# Fitting an antibody to a Deinococcus dihydrodiol dehydrogenase

How does an antibody grip a surface that mixes acidic and basic side chains with exposed rings and loop backbone? Charges need partners, rings need cover, and polar groups that give up water need hydrogen bonds in return. Our target, dihydrodiol dehydrogenase from Deinococcus (possibly just one domain of it), poses this problem. All structures and binding effects here are computed, and none has been measured.

Target sequence: MTGEVRRPLVHIPGDAVGGGLRVDVLRDGQVRVRALPSGPDLLTGTLEEAAVLAGMLPGLSPAVLEALDWELGLMGLRGEGG

Starting antibody variable domains: VH: QVQLVQSGAEVKKPGSSVKVSCKASGYTITDGPIHWVRQAPGQGLEWMGWINPQRGTAQYNEKFKGRVTITADKSTSTAYMELSSLRSEDTAVYYCARGRQDFDYWGQGTTVTVSS VL: DIQMTQSPSSLSASVGDRVTITCKASQNIDDELAWYQQKPGKAPKSLISSATTLQSGVPSRFSGSGSGTDFTLTISSLQPEDFATYFCQQYVSLPYTFGQGTKVEIK

Predicted starting complex, target first:
């Protein structure tokens, strides 16, 4: 229950440029963005905070950043993280 | 219900191209990525690439780079995979699939046979 | 590319047997692993995601375990409808890669 993902995992695979990400909505309603594999957590916050901060994450490939923006947008449309 | 319906079987000559379609219904194709996976006779599965149908951006397995093009048409809810410069070893069943993690829905497969 | 190695490549078993299939990744993939079942002439069907999470409608006799590089699919009591080829797949990085498959046959 505690710390468990409330919604199905959103996964963004890594590519030749850099590692991937996992995006979760936690039981407390926060959104967590975690680097793959083996962490670390890059941000945790409300969906609004995550959407703002995601564009500022360093060291990620353009394809991974595009996918993150897409997935956070879809989560907002489904009311996730709220 | 979610369905992915692919175009029919094709027989091609070496050096030619094939374009396989994958029509999605029961959901909006811009809600997630579409993948292409192939399987040669008696062999395993091989991921070819994927597309973000919202932006039209694709990424490919380097094995196929230069020969594969994946596109999507949002207005018809259809994805396409085109493979050029066909060789006999491209004989396979080609699948489209949906999923962000595992592939939860698959098309029925399109058999492409390359022979002289 | 991350190589996925399955064993055994094939096995024969009787109805009611416990069947164990293993999958080894060439590098750490956390728990980002799926298992698929494929019957002749059909598209693969997802059984398990995240190494251990059973997909909707999949019988409870199927289970997955492992993390990191070593993973196992177990069928606790093999049924006639379980004759198929089973594949593992990593989804931590592109290109996605599959194991070569394990064919399960009835004795």
């Amino acid at each position: 229950m505690t710390g468990e993902v409330r919604r199905p995992l959103v996964h963004i695979p890594g590519d030749a440029v850099g590692g991937g990400l996992r995006v979760d909505v936690l039981r407390d309603g926060q959104v967590r963005v975690r680097a793959l594999p083996s962490g670390p957590d890059l941000l945790t916050g409300t969906l609004e905070e995550a959407a703002v901060l995601a564009g500022m994450l360093p060291g990620l490939s353009p394809a991974v950043l595009e996918a993150l923006d897409w997935e956070l947008g879809l989560m907002g449309l489904r009311g996730e993280g709220g | 219900q979610v369905q992915l319906v692919q175009s029919g079987a094709e027989v091609k000559k070496p050096g030619s191209s094939v374009k396989v379609s994958c029509k999605a219904s029961g959901y909006t194709i811009t809600d997630g990525p579409i993948h292409w996976v192939r399987q040669a006779p008696g062999q395993g599965l091989e991921w070819m690439g994927w597309i973000n149908p919202q932006r039209g951006t694709a990424q490919y397995n380097e094995k196929f780079k230069g020969r594969v093009t994946i596109t999507a048409d949002k207005s018809t809810s259809t994805a396409y995979m085109e493979l050029s410069s066909l060789r006999s070893e491209d004989t396979a069943v080609y699948y489209c699939a949906r999923g962000r993690q595992d592939f939860d829905y698959w098309g029925q497969g399109t058999t492409v046979t390359v022979s002289s | 590319d991350i190589q996925m190695t399955q064993s055994p490549s094939s096995l024969s078993a009787s109805v009611g047997d416990r069947v164990t299939i293993t999958c080894k990744a060439s590098q750490n993939i956390d728990d980002e692993l799926a298992w698929y079942q494929q019957k002749p002439g059909k598209a693969p069907k997802s059984l398990i995601s995240s190494a251990t999470t059973l997909q909707s409608g999949v019988p409870s006799r199927f289970s997955g375990s492992g993390s990191g590089t070593d993973f196992t699919l177990t069928i606790s009591s093999l049924q006639p409808e379980d004759f198929a080829t089973y594949f593992c797949q990593q989804y931590v990085s592109l290109p996605y890669t599959f194991g070569q498959g394990t064919k399960v046959e009835i004795k």

Residues are numbered sequentially along each chain, without an antibody numbering scheme. Each mutant is compared with the parent sequence, meaning the best design so far.

## The rim of the site

What happens with glycine in place of light-chain Ser50, which only grazes target Leu9? The predicted effect is neutral. Glycine makes no lasting contact, and heavy-chain Arg55 loses its salt bridge to target Glu66. The serine probably contributes little.

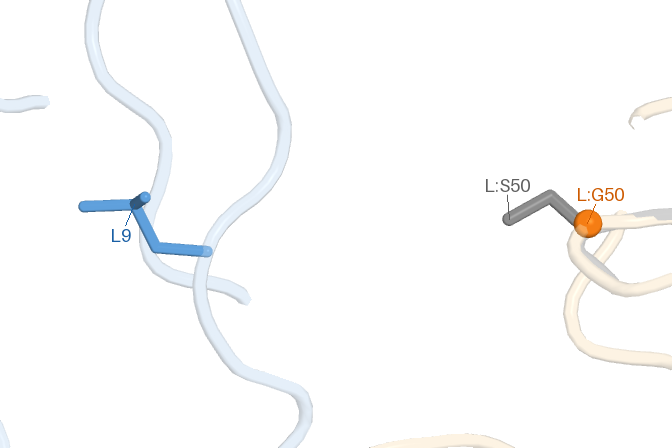
Glycine in place of light-chain Ser50 near target Leu9, with the old side chain gray, the new residue orange and the target blue. In every panel, a dashed line is a polar contact in that particular model; the description keeps to bonds found in a majority of the models.

What about tyrosine in place of heavy-chain Asp31, arginine in place of Gly32 and isoleucine in place of Thr57? Asp31 brushes target Trp70 and Leu74, Gly32 brushes Trp70, and Thr57 packs and hydrogen-bonds with target Glu66. The modelled interface holds level. Tyrosine packs against Leu74, but arginine sits near the like charge of target Arg78, and isoleucine keeps only the packing on Glu66. Gains and losses may cancel.

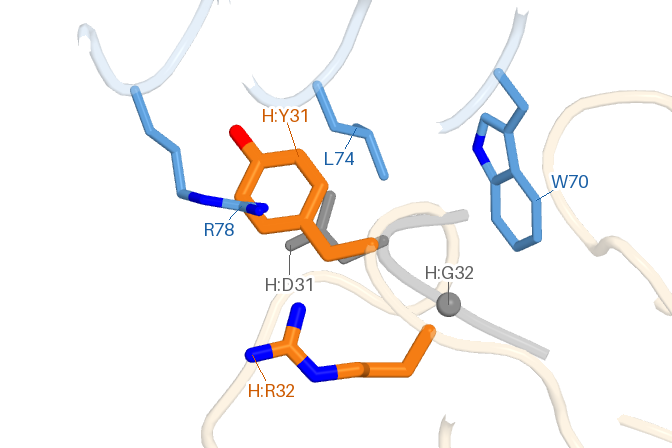
Tyrosine and arginine in place of heavy-chain Asp31 and Gly32, with target Trp70, Leu74 and Arg78.

Heavy-chain Gln59 lies just within reach of target Asp15 and Ala63, so how does leucine fare in its place? This swap is predicted to impair binding severely. No reliable bound arrangement emerges, leaving no contacts to explain the result. A hydrophobic side chain may be unwelcome beside the aspartate.

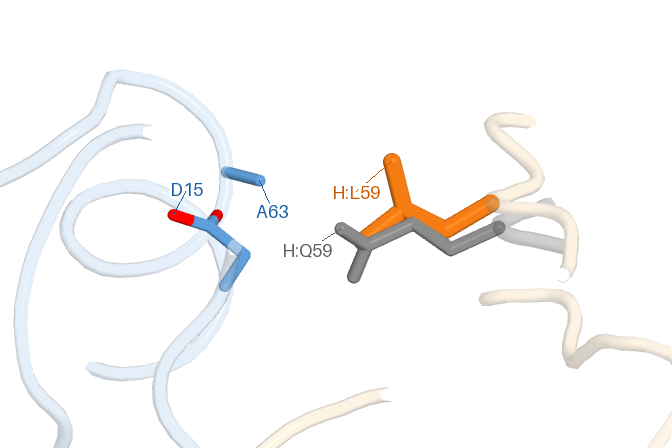
Leucine in place of heavy-chain Gln59, with target Asp15 and Ala63.

## Around the target's tryptophan and loops

Can the interface take methionine in place of heavy-chain Thr30, aspartate in place of heavy-chain Pro33 and tyrosine in place of light-chain Asp30? Thr30 makes a backbone hydrogen bond to target Trp70, and Pro33 rests against it. Asp30 packs on target Pro37 and hydrogen-bonds to Ser38.

Predicted binding hardly moves. Both new heavy-chain residues lose touch with the target, while tyrosine spreads over target Arg34, Leu36, Pro37 and Ser38 and hydrogen-bonds to the backbone of Ala35 and Gly39. Its gains may offset the losses, though no swap is tested alone.

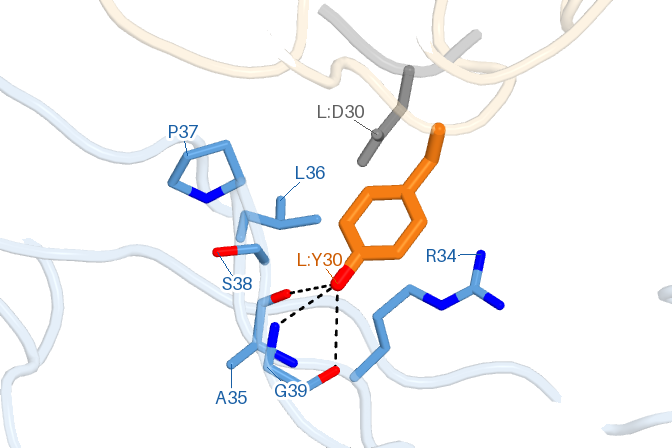
Tyrosine in place of light-chain Asp30, with target Arg34 through Gly39.

How does tryptophan do in place of heavy-chain Gln59, at that light contact with target Asp15 and Ala63? The modelled interface deteriorates, and again the antibody finds no dependable placement. Since aliphatic and aromatic replacements both fare poorly, this position may need glutamine's polarity or flexibility.

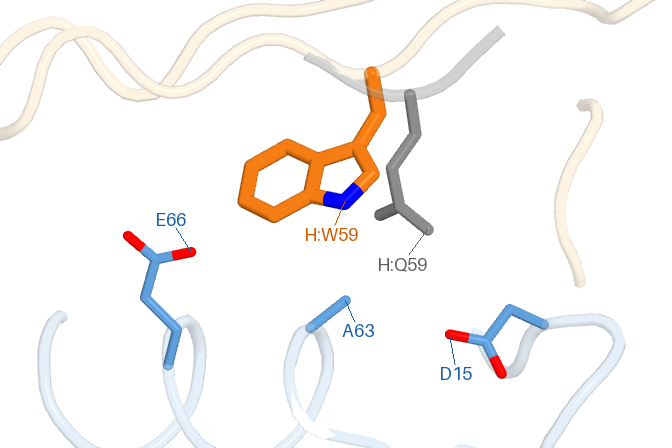
Tryptophan in place of heavy-chain Gln59, with target Asp15, Ala63 and Glu66.

Heavy-chain Gln101 packs against target His11; what does aspartate do in its place? Predicted binding stays about the same. Aspartate preserves the packing, which may be why it is tolerated. Elsewhere, light-chain Asp30 gains a salt bridge to target Arg34, while heavy-chain Thr57 lets go of target Glu66.

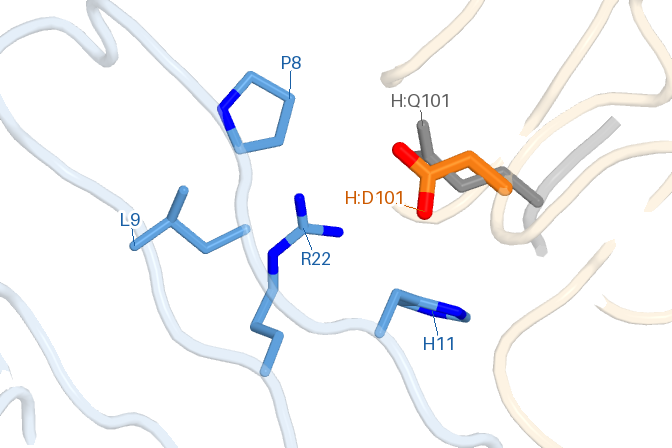
Aspartate in place of heavy-chain Gln101, with target Pro8, Leu9, His11 and Arg22.

Does threonine in place of light-chain Ser93, which lies against target Gly14, make a difference? The swap is predicted to improve binding, and Thr93 joins the parent sequence. It packs on target Asp15. Heavy-chain Arg100 gains a backbone hydrogen bond to target His11 and no longer crowds target Arg78, although light-chain Asp30 loosens its hold on target Pro37 and Ser38. Threonine's extra methyl group may help seat the loop.

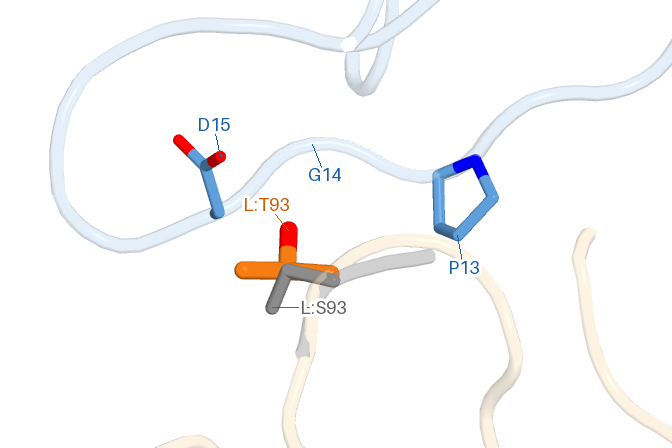
Threonine in place of light-chain Ser93, with target Pro13, Gly14 and Asp15.

In this parent, light-chain Asn28 only skims target Pro37 and Ser38. What follows with isoleucine in its place? The modelled interface is essentially unchanged. Isoleucine merely skims Pro37, and light-chain Asp30 pairs with target Arg34. Position 28 seems too peripheral for this swap to matter.

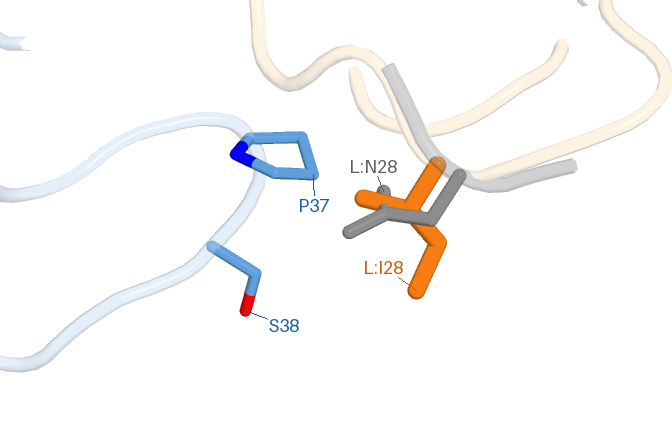
Isoleucine in place of light-chain Asn28, with target Pro37 and Ser38.

## The target's histidine and nearby charges

What comes of isoleucine in place of both heavy-chain Thr30 and Pro33, with phenylalanine in place of heavy-chain Arg100? Thr30 now barely reaches target Trp70 and Leu74, and Pro33 packs on Trp70. Arg100 packs and forms a salt bridge with target Glu71, while its backbone hydrogen-bonds to target His11.

This mutant is predicted to diminish binding. Neither isoleucine holds a contact, and phenylalanine lies along target Pro8 through His11. Losing the Glu71 charge pair is a plausible cause, but the three swaps cannot be separated.

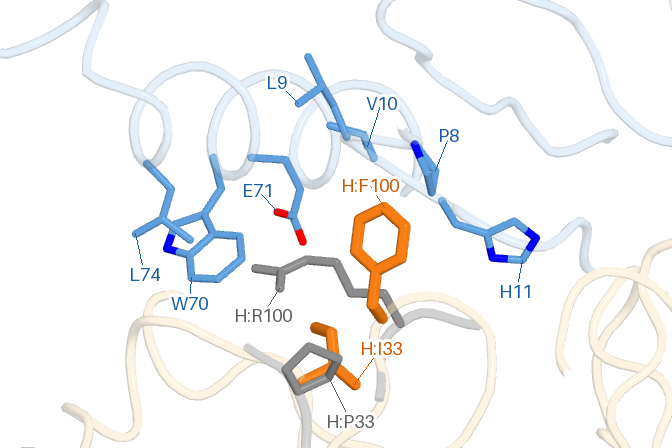
Phenylalanine and isoleucine in place of heavy-chain Arg100 and Pro33, with target Pro8 through His11, Trp70, Glu71 and Leu74.

Light-chain Glu32 hydrogen-bonds to target His11, pairs with Arg22 and packs on Leu36. How does glutamine behave in its place? The predicted effect is negligible. Only the His11 bond survives, while light-chain Asp30 picks up target Arg34, perhaps compensating for the missing salt bridge.

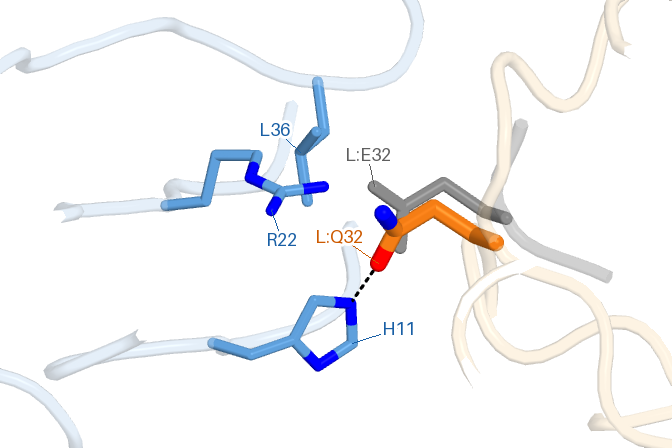
Glutamine in place of light-chain Glu32, with target His11, Arg22 and Leu36.

What if we put glutamate in place of heavy-chain Asp31, aspartate in place of heavy-chain Asn52 and threonine in place of light-chain Val92? Asp31 grazes target Leu74, and Asn52 packs on Trp70. Val92 covers target Leu36 and Pro37 and shares a backbone hydrogen bond with Gly14.

The modelled interface neither gains nor loses overall. Neither new acid engages the target, and threonine gives up Leu36 but keeps Pro37 and Gly14. Because the Gly14 bond uses only backbone atoms, a similarly shaped side chain can probably preserve it.

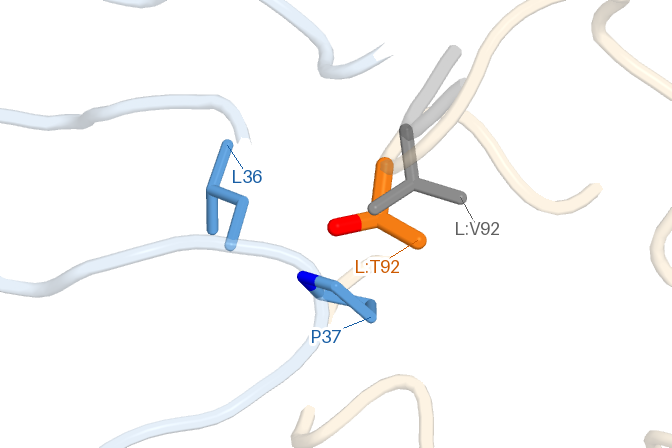
Threonine in place of light-chain Val92, with target Leu36 and Pro37.

What does threonine bring in place of heavy-chain Gln101, which still rests on target His11? The predicted effect is positive, so Thr101 is carried forward. It also packs on His11, and light-chain Asp30 bridges to target Arg34. That bridge appears in neutral mutants too, so the contacts do not explain the gain. A compact, branched side chain may simply fit better.

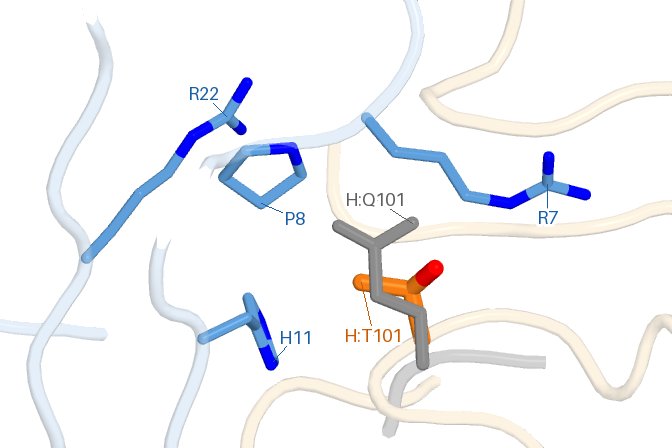
Threonine in place of heavy-chain Gln101, with target Arg7, Pro8, His11 and Arg22.

How does proline fare in place of heavy-chain Arg100, the packing and charge partner of target Glu71? The modelled interface deteriorates sharply. Proline contacts target Val10 instead, and several light-chain contacts shift. The lost salt bridge probably matters, as it may have with phenylalanine, and proline's rigid backbone could also distort the loop.

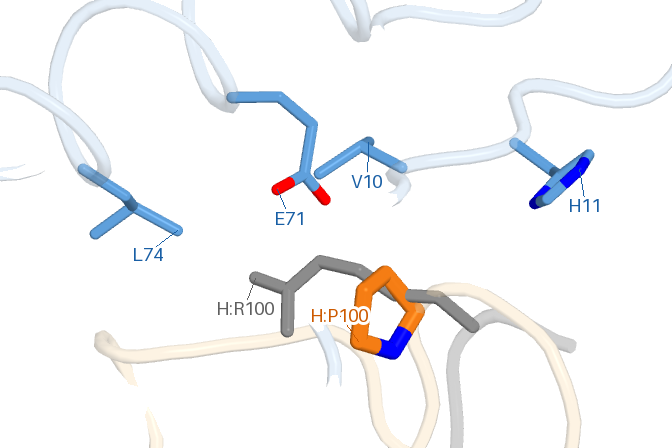
Proline in place of heavy-chain Arg100, with target Val10, His11, Glu71 and Leu74.

Heavy-chain Thr101 now sits against target His11, so what happens with aspartate in its place? This is predicted to impair binding. Aspartate keeps the packing and even adds a hydrogen bond to His11, while light-chain Leu94 loses contact with target Asp15. Aspartate earlier only matched glutamine, so the swap probably surrenders threonine's advantage in fit.

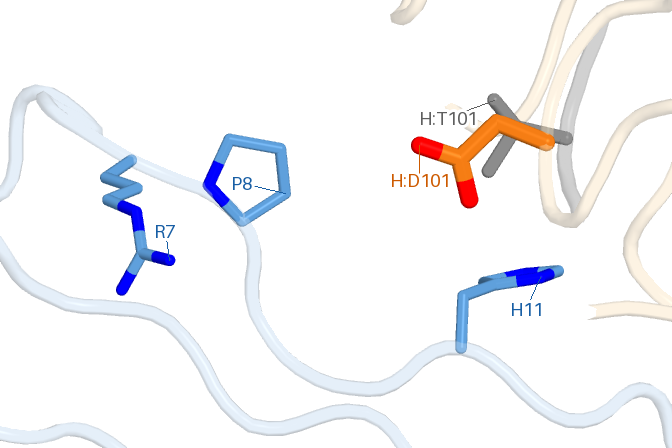
Aspartate in place of heavy-chain Thr101, with target Arg7, Pro8 and His11.

What results from lysine in place of heavy-chain Arg100, isoleucine in place of light-chain Asn28 and glutamate in place of light-chain Asp31? Arg100 packs and pairs with target Glu71, Asn28 skims target Pro37 and Ser38, and Asp31 pairs with target Arg22.

Together they are predicted to boost binding, and all three are kept. Lysine retains the Glu71 salt bridge, isoleucine stays peripheral, and the longer glutamate reaches target Arg34 as well as Arg22. Light-chain Asp30 regains Pro37 and the Ser38 backbone, while heavy-chain Thr30, Pro33 and Pro53 release target Trp70. Better charge pairing is a reasonable guess, since Ile28 alone was neutral in an earlier parent, but no single swap can take the credit.

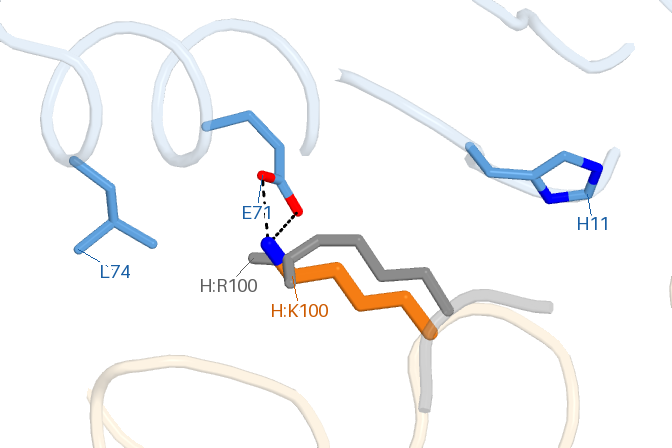
Lysine in place of heavy-chain Arg100, with target His11, Glu71 and Leu74.

## The whole interface

That mutant is the best overall, carrying heavy-chain Lys100 and Thr101 with light-chain Ile28, Glu31 and Thr93. It is predicted to bind far better than the starting antibody, though its modelled interface carries only moderate confidence.

Final sequences: VH: QVQLVQSGAEVKKPGSSVKVSCKASGYTITDGPIHWVRQAPGQGLEWMGWINPQRGTAQYNEKFKGRVTITADKSTSTAYMELSSLRSEDTAVYYCARGKTDFDYWGQGTTVTVSS VL: DIQMTQSPSSLSASVGDRVTITCKASQIIDEELAWYQQKPGKAPKSLISSATTLQSGVPSRFSGSGSGTDFTLTISSLQPEDFATYFCQQYVTLPYTFGQGTKVEIK

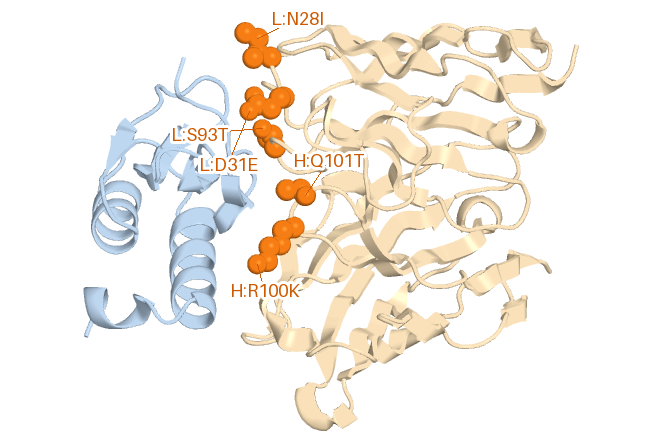
The final complex, with the target pale blue, the antibody pale orange and side chains that differ from the start as orange spheres.

What does this target want? The predictions favor complementary charges: a basic side chain at heavy-chain 100 for target Glu71, heavy-chain Arg55 for Glu66, and light-chain acids, notably Glu31, facing Arg22 and Arg34. Around target His11, they favor compact threonine at heavy-chain 101, alongside light-chain Tyr91 and a hydrogen-bonding side chain at light-chain 32.

Along the target's Pro13 to Asp15 loop, they favor threonine at light-chain 93, flanked by Val92 and Leu94, whose backbones bond to Gly14. Heavy-chain Trp50 and light-chain Tyr96 cover Pro13, while several contacts with target Trp70 appear dispensable.

The predictions argue against leucine or tryptophan at heavy-chain 59, aspartate in place of heavy-chain Thr101, and giving up the positive charge at heavy-chain 100, especially for proline.